User: The target is an ABM domain-containing protein from Coniochaeta.

Target sequence: MAIVDLTAALTLNPGKLKRLLEEFDSISKFVKANEPGVLRYELHRGLPEKNGGADIVIIREIYASEDAQKAHLETPQCQAFIKAMEEEKLCSDVKVVFTATKADLGFASRL

Starting minibinder: RDYSRSELRFLLFLLFVRIRRQYGGDFISDDEKEALYRAVDTGSPSDKSRLWDLMQRIVNSEDTDEEVEELFRFIEELEN

Predicted structure:
Amino acid sequence: MAIVDLTAALTLNPGKLKRLLEEFDSISKFVKANEPGVLRYELHRGLPEKNGGADIVIIREIYASEDAQKAHLETPQCQAFIKAMEEEKLCSDVKVVFTATKADLGFASRL
Amino acid sequence: RDYSRSELRFLLFLLFVRIRRQYGGDFISDDEKEALYRAVDTGSPSDKSRLWDLMQRIVNSEDTDEEVEELFRFIEELEN
């Protein structure tokens, strides 16, 4: 079973953050209710005052398998989200990084 | 390998963001984007495989000029 673990860093065009957050809120609720193969699906807002005024968000996604990720991409909800991001030019940059989920370095959280 | 429409569309999104960032917002025209969407929807397996490879190389490289030239030649072939 090949876990898929990725982090996406999205830099938003001016004035587009609210629209992106609304769309993510909508899709994340669908994912939580309908896609048990999606093990993590969360967004962290950047702090513009610490990021040179840029609106950046980090999205963390973990899928139980490659098939679970493919199934997520195939949902009409995910396709609509991607389409909105491109047509409305929400992002000036997108970086996607795939990592191993199991890590031997550091520690997860004291929270 | 039979790449799904959804996988190819996601990679197209990444490609368009990258081209816009690196070369400017008008570098790829709406007509050229449409040709790529048609290739994703109705293209041959050979066209889809070539497109996947080009997109992966562009999205994952720092110096993309040659790959982008190849992409525009690919688009020209599709528009025939």

Advisor: Every structure and outcome discussed here is a computed prediction, not a measurement.

User: The first candidate changes the binder with Ser4→Tyr and Ser6→Leu. How does it fare?

Advisor: It comes out behind in the prediction, so the starting design remains the parent sequence. Ser6, in the binder's first helix, rests against the target's Leu73 and Glu74 and hydrogen-bonds to Gln79. Leucine gives up all of that and meets the target's Phe98 instead, while Tyr4, in the preceding loop, finds no lasting partner. The added bulk may displace this end of the helix.

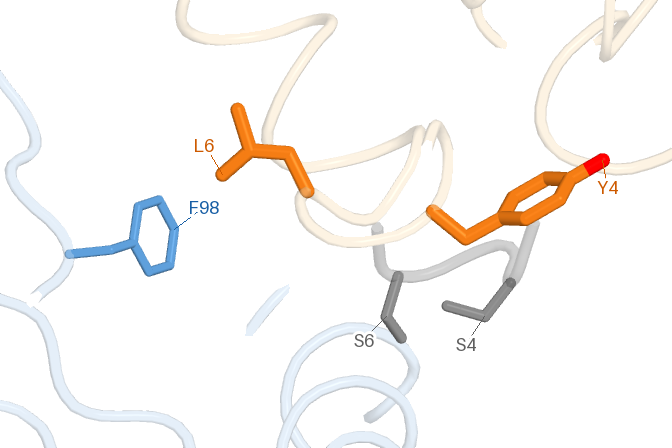
Ser6→Leu and Ser4→Tyr with the target's Phe98, the old binder overlaid on the new pose (old side chains gray, new ones orange, target residues blue). Here and below, any dashes link polar atoms that lie close in one sampled model; the text follows the consensus of the predictions, so the two can differ.

User: What about Ser4→Thr with Phe16→Arg?

Advisor: The pair is expected to hurt. Thr4 hydrogen-bonds to the target's Glu74, which serine only grazed, and Arg16 adds a salt bridge to the target's Glu86, where phenylalanine simply packed. However, the binder's Lys33 loses its own bridge to Glu86. With the binder's Arg20 also there, positive charges may be competing for one carboxylate.

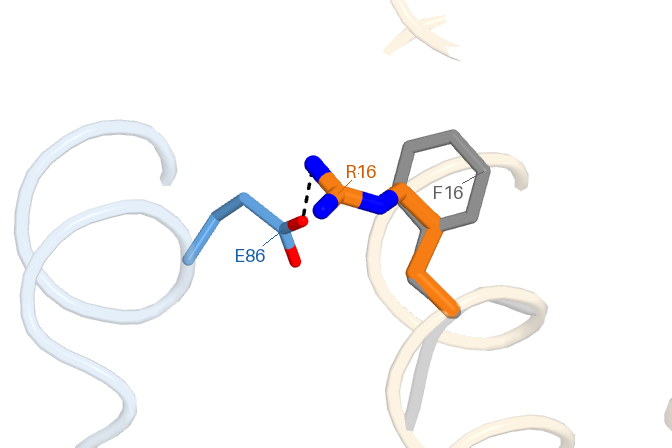
Phe16→Arg beside the target's Glu86.

User: And Leu14→Ile with Tyr37→Arg?

Advisor: The prediction is about level, and the parent sequence stays. Leu14, in the first helix, touches the target's strand residues Val94 and Val96, whereas isoleucine reaches only Val94. Arg37, in the second helix, bridges to the target's Glu86, which tyrosine hardly reached, but the binder's Arg20 and Phe16 lose hold of it. One partner seems to replace others.

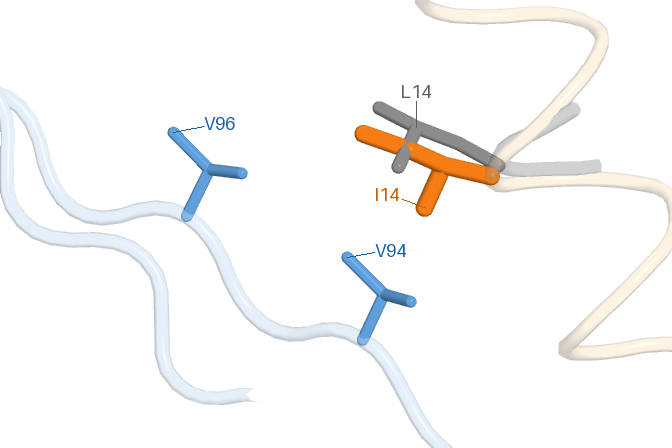
Leu14→Ile with the target's Val94 and Val96.

User: Suppose Tyr37→Arg comes with Ser6→Gly.

Advisor: This candidate comes out ahead and becomes the parent sequence. The serine's contacts give way to a hydrogen bond from the Gly6 backbone to the target's Glu74. The binder's Ser4 and the backbone of Arg5 also bond to Glu74, and Arg9 settles against the target's Gln79. Removing a side chain plausibly lets the carboxylate approach the helix's first turn, where backbone NH groups lack partners. Arg37 has no steady target contact here, which points toward glycine, though the two changes aren't separated.

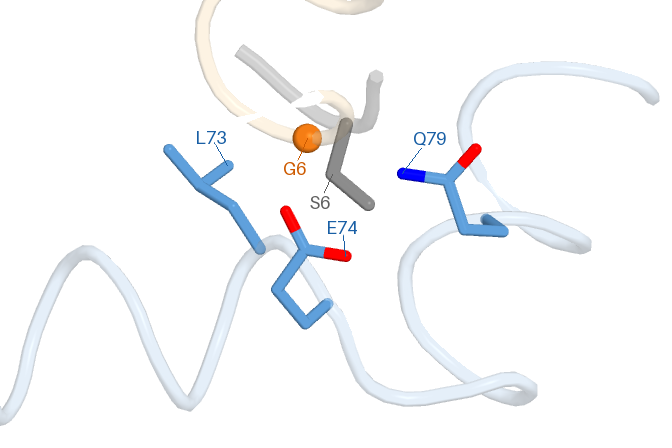
Ser6→Gly with the target's Leu73, Glu74 and Gln79.

User: On that parent, what do Arg9→Lys and Phe16→Ser do?

Advisor: They make little predicted difference and aren't kept. Arg9 both packs and hydrogen-bonds with the target's Gln79, while lysine only brushes Gln79 and Ile82. Ser16 exchanges the ring's packing on the target's Glu86 for a hydrogen bond, and the binder's Lys33 loses its bridge. Neither original side chain appears essential.

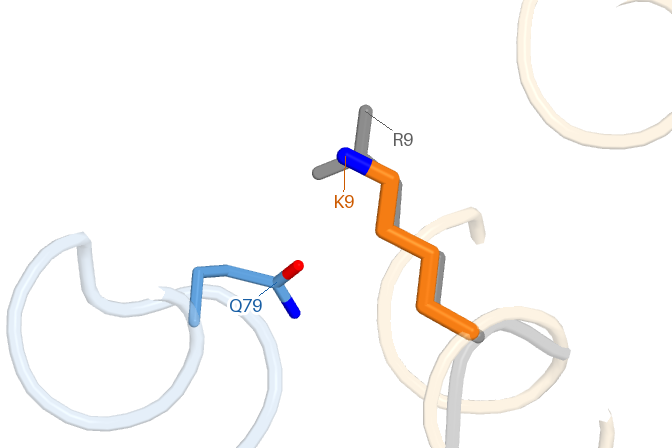
Arg9→Lys near the target's Gln79.

User: How about Glu7→Lys and Phe13→Arg?

Advisor: That candidate falls far behind, with no reliable bound arrangement predicted. In the parent sequence, Glu7 lies against the target's Lys70, and Phe13 nestles among the target's Ile82, Met85, Glu86 and Val94. Lysine could repel Lys70, and arginine would bring a charge into a mostly greasy site. Either could be responsible.

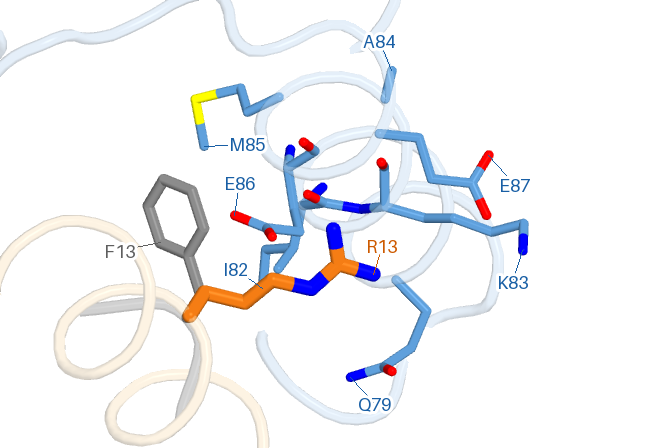
Phe13→Arg overlaid on the earlier design's pose, with the target's Gln79 and Ile82 through Glu87.

User: What happens with Arg9→Pro and Phe13→Gly?

Advisor: These are expected to hurt badly, and the binder gets no trustworthy placement. Glycine removes the ring that fills the space between the target's Ile82, Met85 and Val94. Proline cannot hydrogen-bond to the target's Gln79 as arginine does. Both also tend to destabilize the middle of a helix, so folding may suffer along with packing.

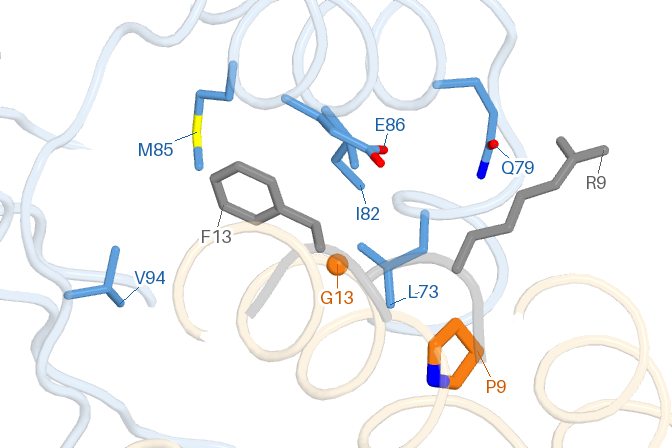
Phe13→Gly and Arg9→Pro with the target's Leu73, Gln79, Ile82, Met85, Glu86 and Val94.

User: And Arg9→Ile with Phe16→Leu?

Advisor: The result is roughly a tie with the parent sequence, which stays. Ile9 drops the hydrogen bond but packs against the target's Gln79 and Ile82, and the binder's Arg5 takes over bonding to Gln79. Leu16 leans on the target's Glu86 as phenylalanine did. Both positions seem to accept aliphatic side chains.

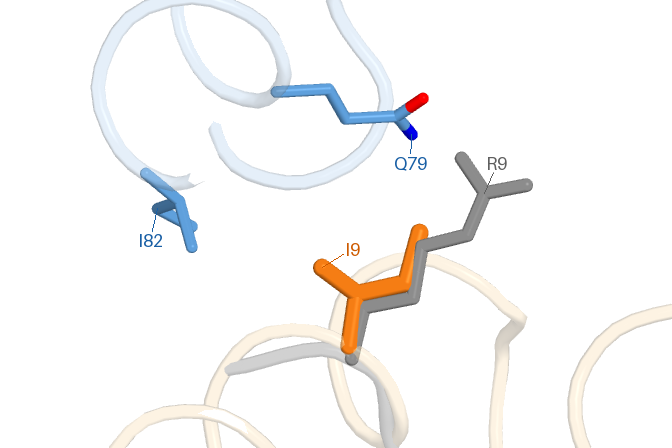
Arg9→Ile with the target's Gln79 and Ile82.

User: What of Arg5→Lys and Phe13→Leu?

Advisor: The prediction hardly moves, so neither is adopted. Lys5 keeps the hydrogen bond to the target's Glu74, as suits a bond made by the backbone. Leu13 still touches the target's Ile82, Met85 and Glu86 but falls short of Val94. A smaller hydrophobic side chain apparently serves here.

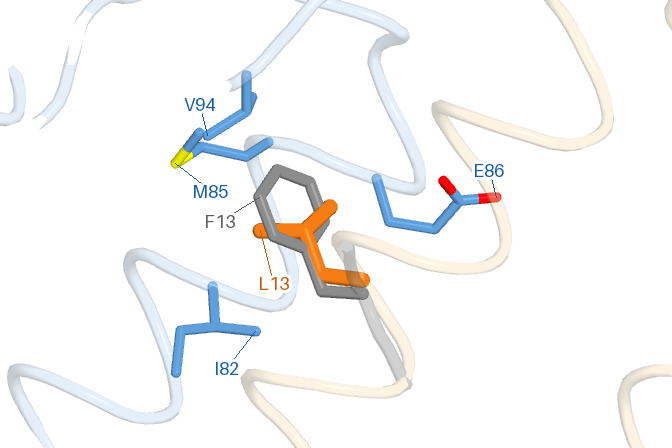
Phe13→Leu with the target's Ile82, Met85, Glu86 and Val94.

User: How do Ser4→Thr and Arg21→Lys fare?

Advisor: Together they are expected to help, and this candidate becomes the parent sequence. Thr4 hydrogen-bonds to the target's Glu74 just as serine did. Lys21, farther along the first helix, keeps arginine's packing and salt bridge with the target's Asp93, and even comes near the like-charged Lys95. These contacts don't explain the gain, and neither change can be credited alone.

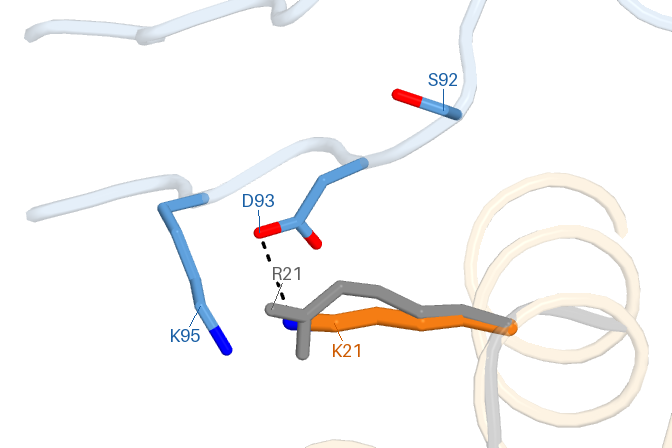
Arg21→Lys with the target's Ser92, Asp93 and Lys95.

User: From there, what about Thr4→Phe and Phe10→Ile?

Advisor: The prediction puts this candidate behind. Phe4 lies on the target's Lys70 but has no hydroxyl to offer Glu74. Phe10, in the first helix, spans the target's Leu73, Ile82 and Val96, while isoleucine retains only Ile82, and the binder's Leu14 also slips off Val96. The lost hydrogen bond and thinner packing could both contribute.

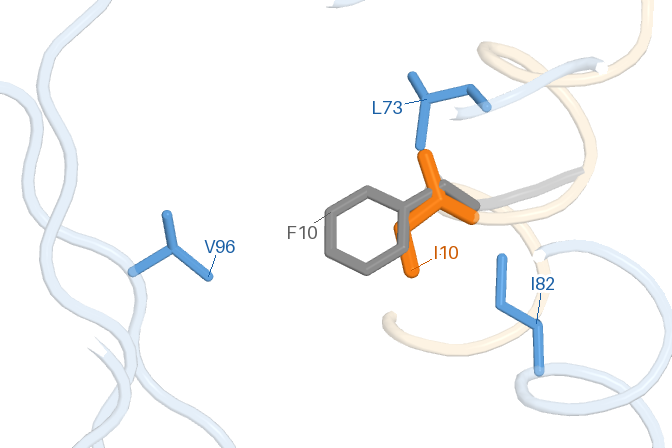
Phe10→Ile with the target's Leu73, Ile82 and Val96.

User: And Phe16→Leu with Gly25→Asp?

Advisor: It comes out about even and isn't carried forward. Leucine again replaces the ring against the target's Glu86. Asp25, in the loop after the first helix, forms a salt bridge with the target's Lys89, where glycine had no regular contact. Exposed charge pairs often yield little because water competes for them, which may apply here.

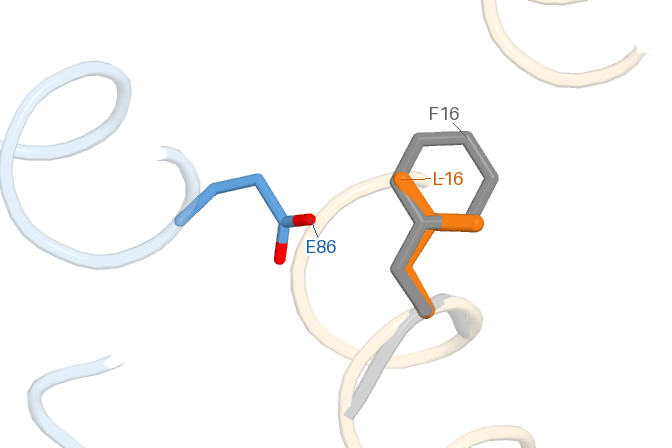
Phe16→Leu beside the target's Glu86.

User: What do Arg9→Ser and Phe13→Trp bring?

Advisor: No clear predicted gain or loss, so the parent sequence stands. Ser9 keeps the hydrogen bond to the target's Gln79 without arginine's packing. Trp13 touches the target's Ile82, Met85, Glu86 and Val94, as phenylalanine does. The site seems to have room for a larger ring without rewarding it.

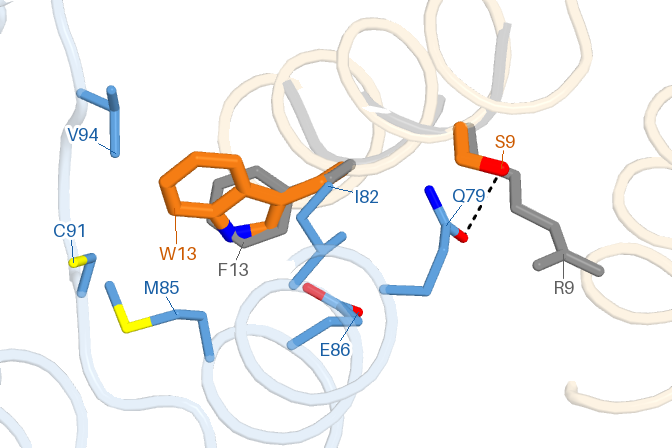
Phe13→Trp and Arg9→Ser with the target's Gln79, Ile82, Met85, Glu86, Cys91 and Val94.

User: How about Phe10→Leu with Leu14→Ile?

Advisor: This pair is predicted to be about neutral and isn't retained. Both positions lose the target's Val96, but Leu10 holds Leu73 and Ile82, Ile14 holds Val94, and the binder's Phe13 gains the target's Cys91. Val96 thus looks dispensable. The earlier Ile10 candidate also lost Leu73 and its position 4 hydrogen bond, perhaps explaining the difference.

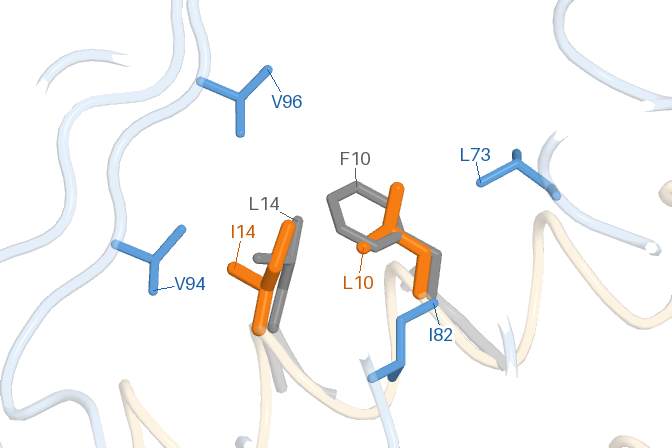
Phe10→Leu and Leu14→Ile with the target's Leu73, Ile82, Val94 and Val96.

User: And Gly25→Asp with Asp31→Lys?

Advisor: The prediction is essentially unchanged, as is the parent sequence. Asp25 again pairs with the target's Lys89, while position 31, in the second helix, makes no sustained target contact with either charge. The added bridge once more brings no evident benefit.

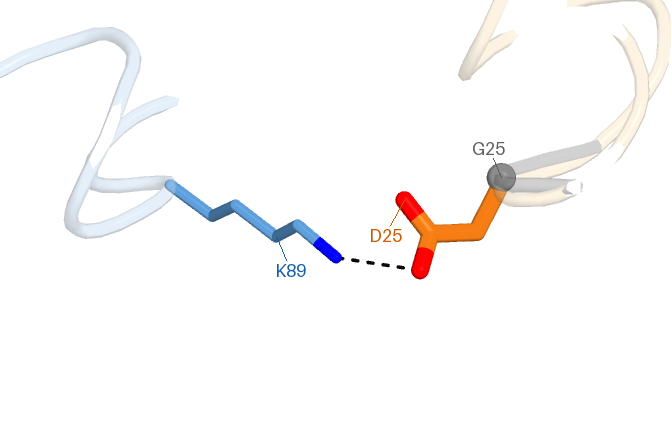
Gly25→Asp with the target's Lys89.

User: What about Gly6→Tyr and Phe13→Tyr?

Advisor: That candidate comes out far behind. Tyr13 keeps phenylalanine's neighbors. Tyr6 packs against the target's Leu73, Glu74 and Gln79, but the hydrogen bonds from binder positions 4, 5 and 6 to Glu74 all vanish, as does Arg9's packing on Gln79. Bulk at position 6 probably blocks the close approach, consistent with the Leu6 candidate, though the hydroxyl of Tyr13 may also be costly among nonpolar residues.

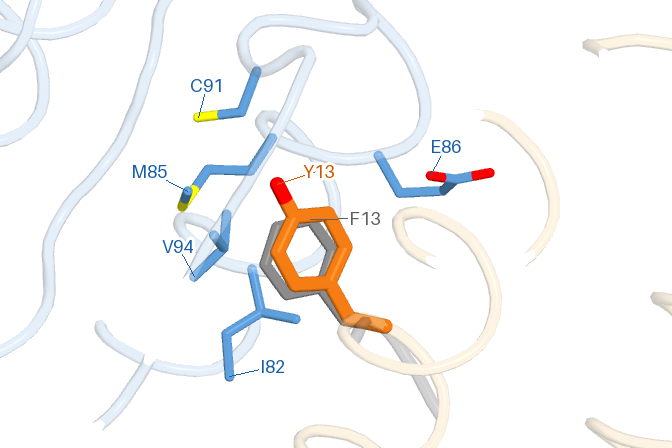
Phe13→Tyr with the target's Ile82, Met85, Glu86, Cys91 and Val94.

User: Which design is best overall, and what does this target want?

Advisor: The best carries Ser4→Thr, Ser6→Gly, Arg21→Lys and Tyr37→Arg. It comes out far ahead of the start, with a confidently predicted interface.

Its sequence: RDYTRGELRFLLFLLFVRIRKQYGGDFISDDEKEALRRAVDTGSPSDKSRLWDLMQRIVNSEDTDEEVEELFRFIEELEN

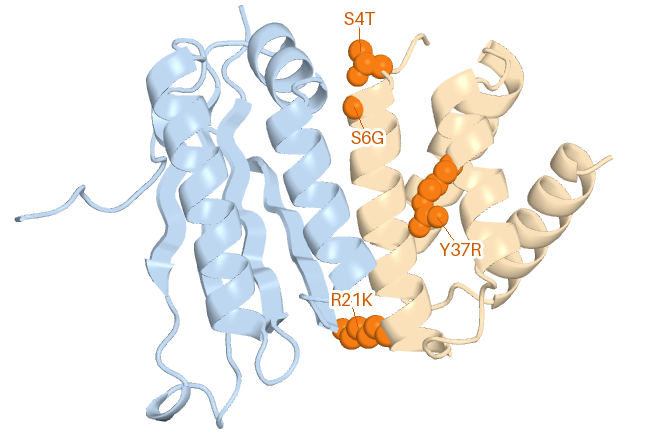
The whole final complex, with the target pale blue, the binder pale orange and side chains that differ from the start as orange spheres.

The predictions favor a helix whose first turn sits close to the target's Glu74, with a small hydroxyl side chain at binder position 4, glycine at 6, and backbone hydrogen bonds from 5 and 6. Along that helix, they favor hydrophobic side chains at 10, 13 and 14, facing the target's Leu73, Ile82, Met85 and Val94. Phenylalanine or leucine suits 10, either of those or tryptophan suits 13, and leucine or isoleucine suits 14. The binder's Val17, never varied, extends this face.

Around it, the best design pairs Lys21 with the target's Asp93, and Arg20 and Lys33 with Glu86. Positions 9 and 16 tolerate several side chains, and extra salt bridges show no predicted benefit.

Since every change came paired, the cautions are inferences. The predictions favor avoiding bulk at 4 and 6, arginine or glycine at 13, proline at 9, a positive charge at 7 beside the target's Lys70, and further positive charges crowding Glu86.